Client: The target is a bacterial transposase IS204/IS1001/IS1096/IS1165 zinc-finger domain-containing protein: MDEFIKELDASLDYLEHEITENEVIIYVASNRKSGSCPYCGCDSMRVHSRYEKSFQDLPIMGKKTKVIIENRKFFCDNPDCTFTTFAERFDFLKQNGKKTKRLIEKIIDISLNTSSIAASRTLKGGIADVGKSTICNLLKKRHTTP

The starting antibody Fv, numbered sequentially along each chain, is: VH: QVQLQESGPGLVKPSETLSLTCTVSGFSVTSGHWHWVRQAPGKGLEWLGVIDHLGETEYNTPFTSRLTISVDTSKNQFSLKLSSVTAADTAVYYCARGPHNYFEHWGQGTLVTVSS VL: EIVLTQSPDFQSVTPKEKVTITCRASQSVENELHWYQQKPDQSPKLLIKHANELMSGIPSRFSGSGSGTDFTLTINSLEAEDAATYYCQQSYGGPLTFGQGTKLEIK

Structure prediction before any mutation:
Amino acid sequence: MDEFIKELDASLDYLEHEITENEVIIYVASNRKSGSCPYCGCDSMRVHSRYEKSFQDLPIMGKKTKVIIENRKFFCDNPDCTFTTFAERFDFLKQNGKKTKRLIEKIIDISLNTSSIAASRTLKGGIADVGKSTICNLLKKRHTTP
Amino acid sequence: QVQLQESGPGLVKPSETLSLTCTVSGFSVTSGHWHWVRQAPGKGLEWLGVIDHLGETEYNTPFTSRLTISVDTSKNQFSLKLSSVTAADTAVYYCARGPHNYFEHWGQGTLVTVSS
Amino acid sequence: EIVLTQSPDFQSVTPKEKVTITCRASQSVENELHWYQQKPDQSPKLLIKHANELMSGIPSRFSGSGSGTDFTLTINSLEAEDAATYYCQQSYGGPLTFGQGTKLEIK
Repeated sequence: MDEFIKELDASLDYLEHEITENEVIIYVASNRKSGSCPYCGCDSMRVHSRYEKSFQDLPIMGKKTKVIIENRKFFCDNPDCTFTTFAERFDFLKQNGKKTKRLIEKIIDISLNTSSIAASRTLKGGIADVGKSTICNLLKKRHTTP
Repeated sequence: QVQLQESGPGLVKPSETLSLTCTVSGFSVTSGHWHWVRQAPGKGLEWLGVIDHLGETEYNTPFTSRLTISVDTSKNQFSLKLSSVTAADTAVYYCARGPHNYFEHWGQGTLVTVSS
Repeated sequence: EIVLTQSPDFQSVTPKEKVTITCRASQSVENELHWYQQKPDQSPKLLIKHANELMSGIPSRFSGSGSGTDFTLTINSLEAEDAATYYCQQSYGGPLTFGQGTKLEIK
């Protein structure tokens, strides 16, 4: 299981999973010892707080996949920085995102050449929980690319 | 099926070191966060510290100079050492685990009495 | 350090009545607040995680609510087996802390 999580991001360690009738739930944690402040670039090892957050990823064995991480906020140790804390960030997920980038790409691929309502029904059938308005917004963003 | 079991001496003399081991079955000690919690007779729960999936420790403030938590991956165990004990350290000691920092699994607890 | 204060410290209640226990944090813990039940001579048992997520196998008469600093554990239609001490615990900041406990007895 850890090897599968490392395919998403090498900085994540697998902790445990649960399998329900409809989904696989995977618990992970960061293996980084420090965070880099996105505002000033300075590193910190001083944890301010922790919180659980969840996001969806590509399905496993025909079941939807939910990943749960204990994320960290760090104190920014730079006295010249205007920000006192920052959250740990990951390349696979947009800030405040609820779906991995690779899942979003798959949603777009499935949704091309169909209505957002039909795509939403197909995806909810075992791939991802995503509504028609979210699909519409994702498809609109792609129209700017030749 | 995850199970945790505390073991160690039930009686420790003042000024000596309290030493306990938690034996883990059904789960790898490298997966999750592993805690020690104690409860003095008739009192509430007190978190002592944790060793995480990386082997990094965090200790409750009153214990930073006396407490050591360690892991033995070959035996699938983690341990508590509390030095310089007094009667105030008499308590039931629990090991506990969660994927994160809430405690889904608990040992049965072991009473440790500090007495001459 | 985040201090958790429970109310009441003790309550004697009649079966089938509704019971409410509160937990107040000295600063915001967002939803990182968990509830445990401890029966005499037993280990604590996780009832609710993240303020309102009922653990598998826990009766539906238990529920949790709140966020930030004010949290509530509710037992609808109390059963005799619910006589225990209840603790809240926060995982938002280190060190991890528990409330002082609320003891429920059945009349």

Consultant: All structures and effects on binding here are computed, not measured.

Client: The first step pairs VL N31S with VL E32Y. N31 has no steady contact, while E32 rests against target Y51 and hydrogen-bonds to the target E52 backbone. Which way would binding move?

Consultant: Downward, the predictions say, so the parent sequence stays. VL S31 makes no steady contact either. VL Y32 keeps the backbone bond but leans on target E52 instead of Y51. Contacts also shift across VH, so the pose may be disturbed, though this step cannot separate the two mutations.

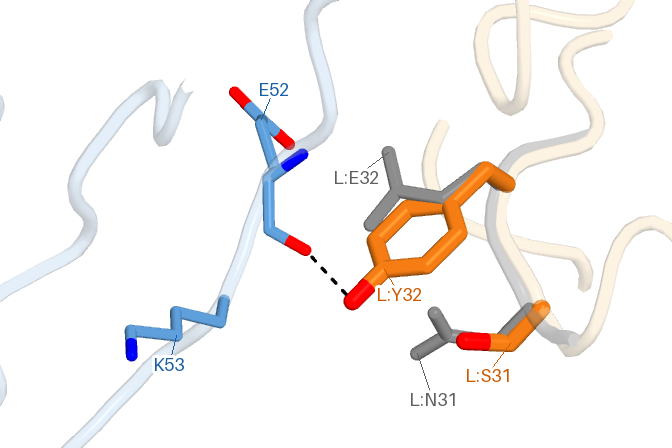
VL N31S and E32Y near target E52 and K53, with old side chains overlaid in gray, new ones in orange and target residues in blue. Each close-up shows one of several predicted models, with close polar atoms joined by dashes; some don't hold up in repeat predictions, and the text doesn't count them.

Client: VH H100, in CDR-H3, touches target E52, I68, I69 and E70, and hydrogen-bonds to E52 and the backbones of V28 and E70. Would binding suffer with H100M?

Consultant: Yes, it is predicted to suffer. Methionine touches those four residues plus target Y27, but loses the hydrogen bonds, and VH Y102 lets go of target E52. A flexible chain probably packs too loosely to repay those losses.

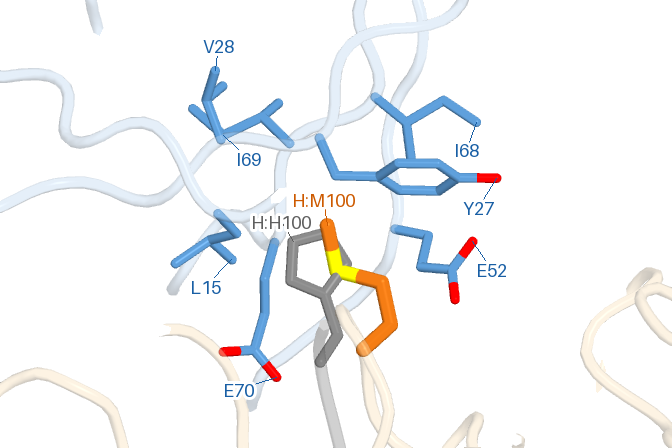
VH H100M among target Y27, E52, I68 and E70.

Client: VL Y92, in CDR-L3, lies against target H48 and S49 and pairs backbones with target R50. Is Y92H a downgrade?

Consultant: No, it models as a lateral move and is not carried forward. Histidine only grazes target R50. Other contacts come and go, and a new salt bridge from VH D52 to that arginine may partly compensate.

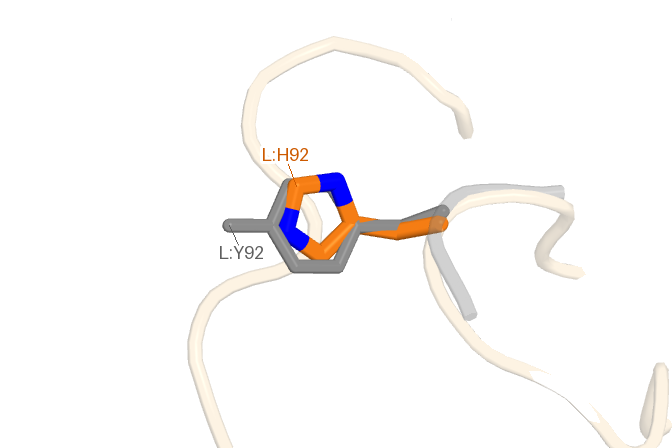
VL Y92H overlaid, with no target residue close enough to draw.

Client: What happens to affinity with VH H100W, which replaces the histidine bonded to target V28, E52 and E70?

Consultant: Predicted affinity falls. Tryptophan touches only target E52 and E70, without the hydrogen bonds. Its double ring is probably too bulky to settle against target I68 and I69.

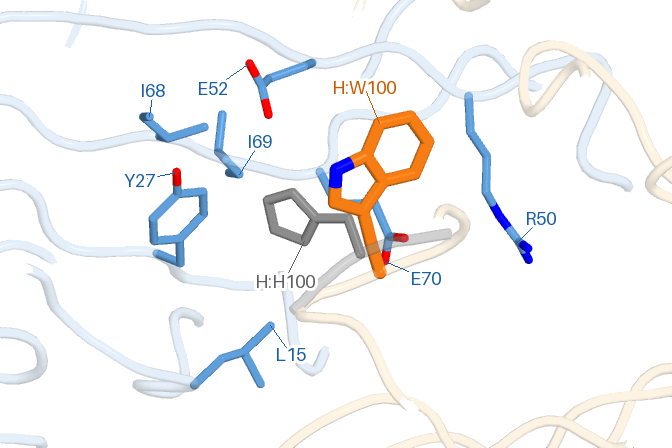
VH H100W near target E52, I68, I69 and E70.

Client: Say what VL Y92D does, replacing the ring that meets target H48 and S49.

Consultant: It loosens the modelled interaction. Aspartate keeps the backbone bond to target R50 but loses the packing. Histidine loses that packing without a penalty, so the negative charge or the absence of a ring may be the added cost.

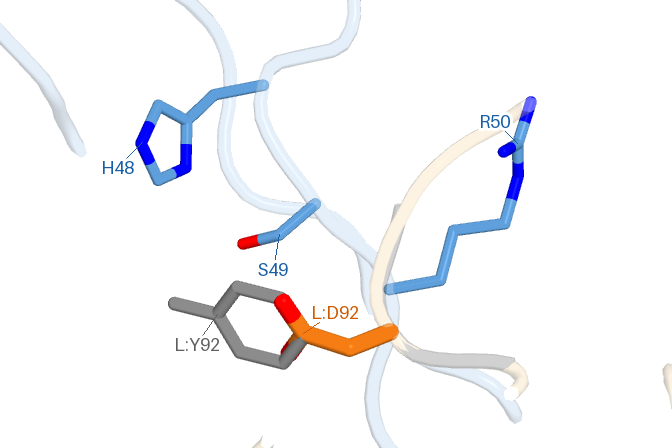
VL Y92D beside target H48, S49 and R50.

Client: VH P99, in CDR-H3, sits against target E16 and Y27. If the parent sequence acquires P99W, where does binding go?

Consultant: Sharply downward, most likely. The variant cannot be placed reliably on the target, so its contacts are unknown. Proline may hold the loop's shape in a space too tight for tryptophan.

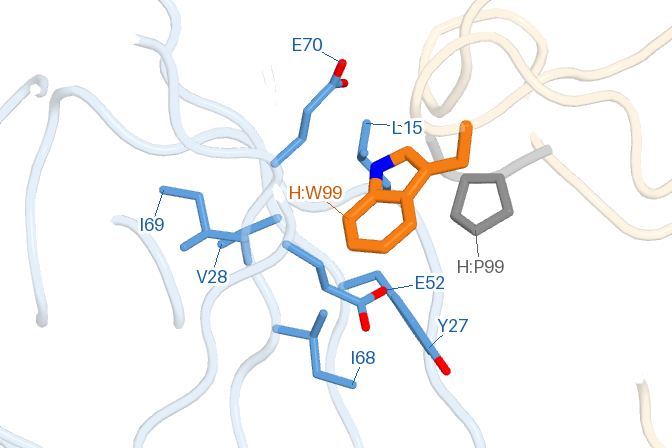
VH P99W with target L15, Y27 and E52.

Client: Would binding suffer with VH H100F, giving up histidine's hydrogen bonds to target V28, E52 and E70?

Consultant: No, predicted binding actually improves, and H100F joins the parent sequence. Phenylalanine keeps the packing against target E52, I68, I69 and E70 and adds L15 and Y27. These strands offer a partly hydrophobic patch, which a flat, nonpolar single ring seems to fill better than flexible methionine or larger tryptophan.

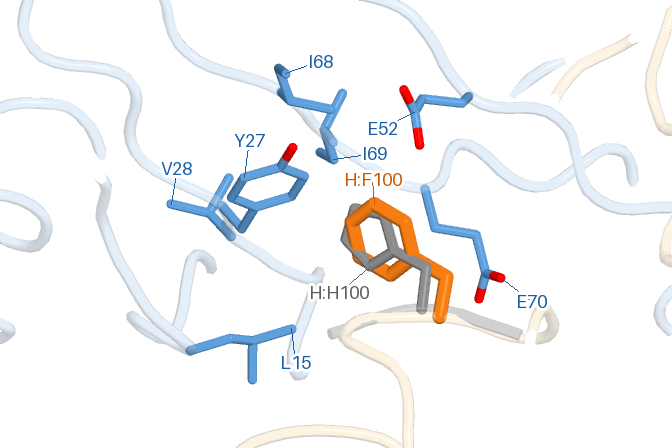
VH H100F among target L15, Y27, E52, I68, I69 and E70.

Client: The next step combines VH S31D and VH F100P. S31, in CDR-H1, touches target L15 and bonds to its backbone, while F100 fills that patch. Is this a downgrade?

Consultant: Yes, a large predicted downgrade, with no trustworthy structure for the complex. Proline removes the aromatic ring and may distort CDR-H3, while aspartate would put charge beside a leucine. Either or both could be responsible.

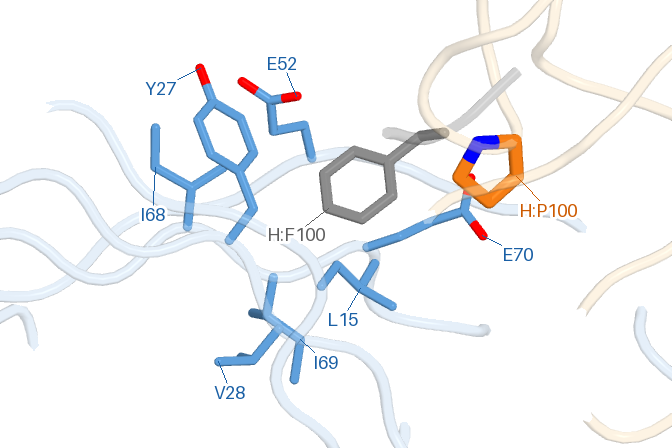
VH F100P laid onto the earlier pose, near target L15, Y27, I68 and E70.

Client: What happens to affinity with VL E32Y alone, replacing the CDR-L1 glutamate that meets target Y51 and the E52 backbone?

Consultant: Computed affinity falls steeply. Tyrosine again keeps the backbone bond and trades target Y51 for E52. VH F27 loses target E16, and VL Y92 loses target S49, as in the first step. The bulky ring plausibly shifts the whole Fv, and it needs no help from VL N31S to do harm.

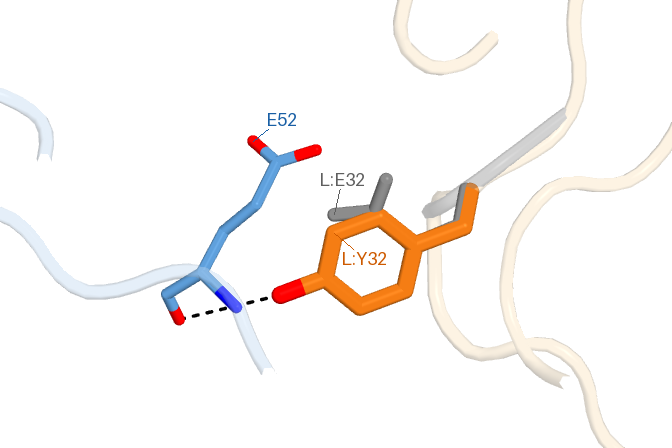
VL E32Y overlaid beside target E52.

Client: Say what VL N31K does, at a CDR-L1 position with no steady contact.

Consultant: It tightens the predicted interaction and enters the parent sequence. Lysine finds no lasting partner either, and VH F100 stops touching target E52, so the contacts do not explain the gain.

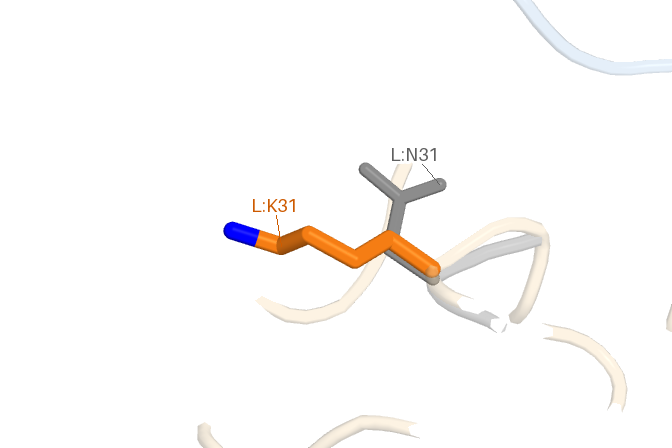
VL N31K, with no target residue within drawing distance.

Client: VH R97, in CDR-H3, forms a salt bridge with target E16. Supposing we make R97Y, which direction does binding take?

Consultant: Probably neither, as the prediction stays flat, and the parent sequence keeps arginine. Tyrosine hydrogen-bonds to target E16, suggesting that a neutral donor can stand in for the charge.

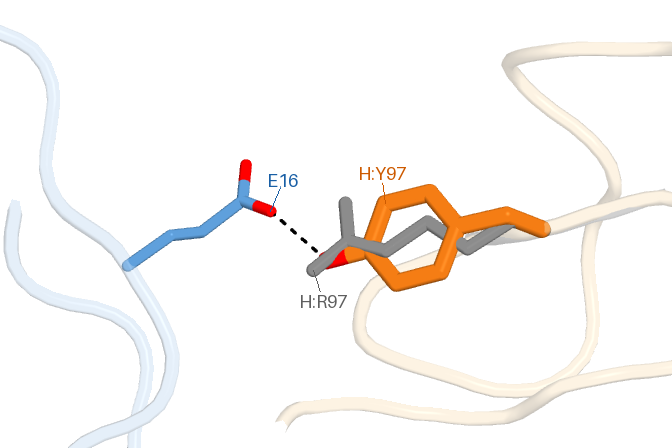
VH R97Y beside target E16.

Client: VH H33, in CDR-H1, only brushes target E70, and VL G93, in CDR-L3, hardly reaches target H48. Would binding suffer with VH H33K and VL G93Y together?

Consultant: No, it is expected to improve, and both are carried forward. VH K33 forms a salt bridge with target E70, though it sits near the like-charged target R50. VL Y93 covers target H48 and S49, while VL Y92 gains a hydrogen bond to target S49 and contact with Y51. The charge pair, the broader aromatic surface or both could account for the gain.

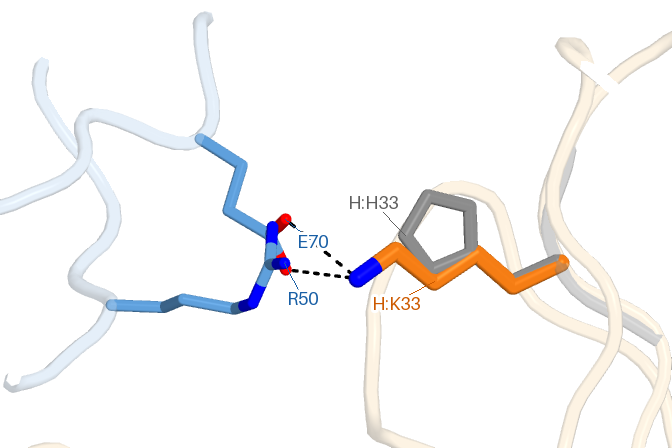
VH H33K near target R50 and E70.

Client: Should VH K33T, replacing the lysine paired with target E70, be considered a downgrade?

Consultant: No, it is essentially a lateral move in the predictions, and lysine stays. Threonine has no steady contact, though VH N101 gains a backbone hydrogen bond to target E70. The salt bridge looks dispensable, perhaps because repulsion from target R50 offsets it. That hints at VL G93Y as the source of the previous gain, without isolating it.

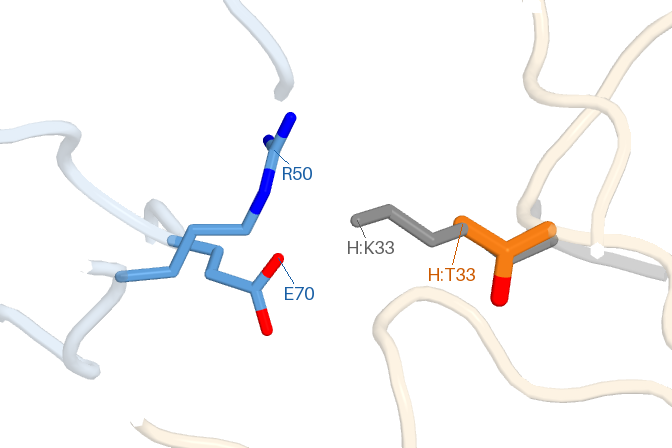
VH K33T near target R50 and E70.

Client: VH F100 now touches target L15, Y27, V28, I68, I69 and E70. What happens to affinity with F100S?

Consultant: Modelled affinity falls, so phenylalanine stays. Serine touches and hydrogen-bonds to target E70 alone, probably leaving the hydrophobic patch uncovered.

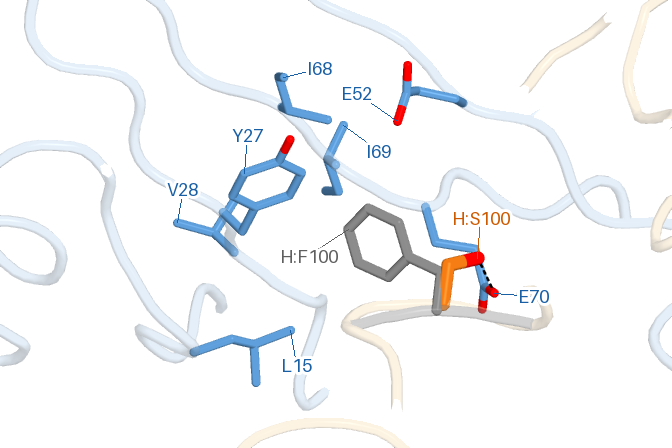
VH F100S among target L15, Y27, V28, I68, I69 and E70.

Client: Which variant ranks highest overall?

Consultant: The one with VH H33K and H100F plus VL N31K and G93Y. Its interface is confidently modelled, and it is predicted to bind far better than the start: VH: QVQLQESGPGLVKPSETLSLTCTVSGFSVTSGKWHWVRQAPGKGLEWLGVIDHLGETEYNTPFTSRLTISVDTSKNQFSLKLSSVTAADTAVYYCARGPFNYFEHWGQGTLVTVSS VL: EIVLTQSPDFQSVTPKEKVTITCRASQSVEKELHWYQQKPDQSPKLLIKHANELMSGIPSRFSGSGSGTDFTLTINSLEAEDAATYYCQQSYYGPLTFGQGTKLEIK

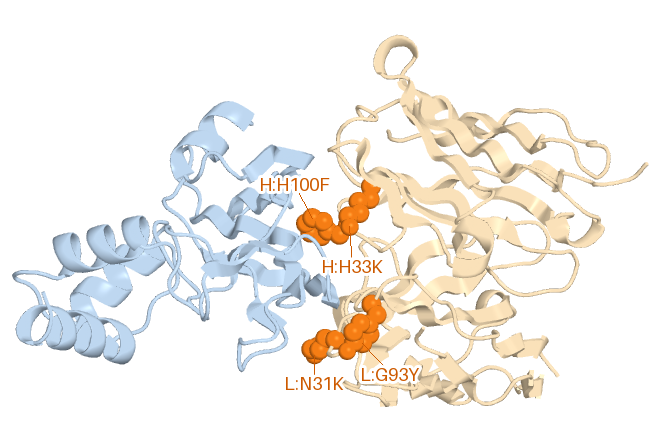
The final complex, with the target pale blue, the binder pale orange and side chains that differ from the start as orange spheres.

Client: What does this target want from a binder?

Consultant: The predictions favor phenylalanine at VH 100, against target L15, Y27, V28 and I68 to E70, with proline beside it at VH 99. They favor glutamate at VL 32 and tyrosines at VL 92 and 93 along target H48 to E52, although histidine is tolerated at VL 92 in the starting design and VL Y93 is only assessed in a pair. Lysine is preferred to asparagine at VL 31, for unclear reasons. VH 97 can offer target E16 either arginine or tyrosine, and VH 33 accepts lysine or threonine.

They argue against tryptophan at VH 99, tyrosine at VL 32, aspartate at VL 92, a small, flexible or oversized side chain at VH 100, and the combination of VH D31 and P100.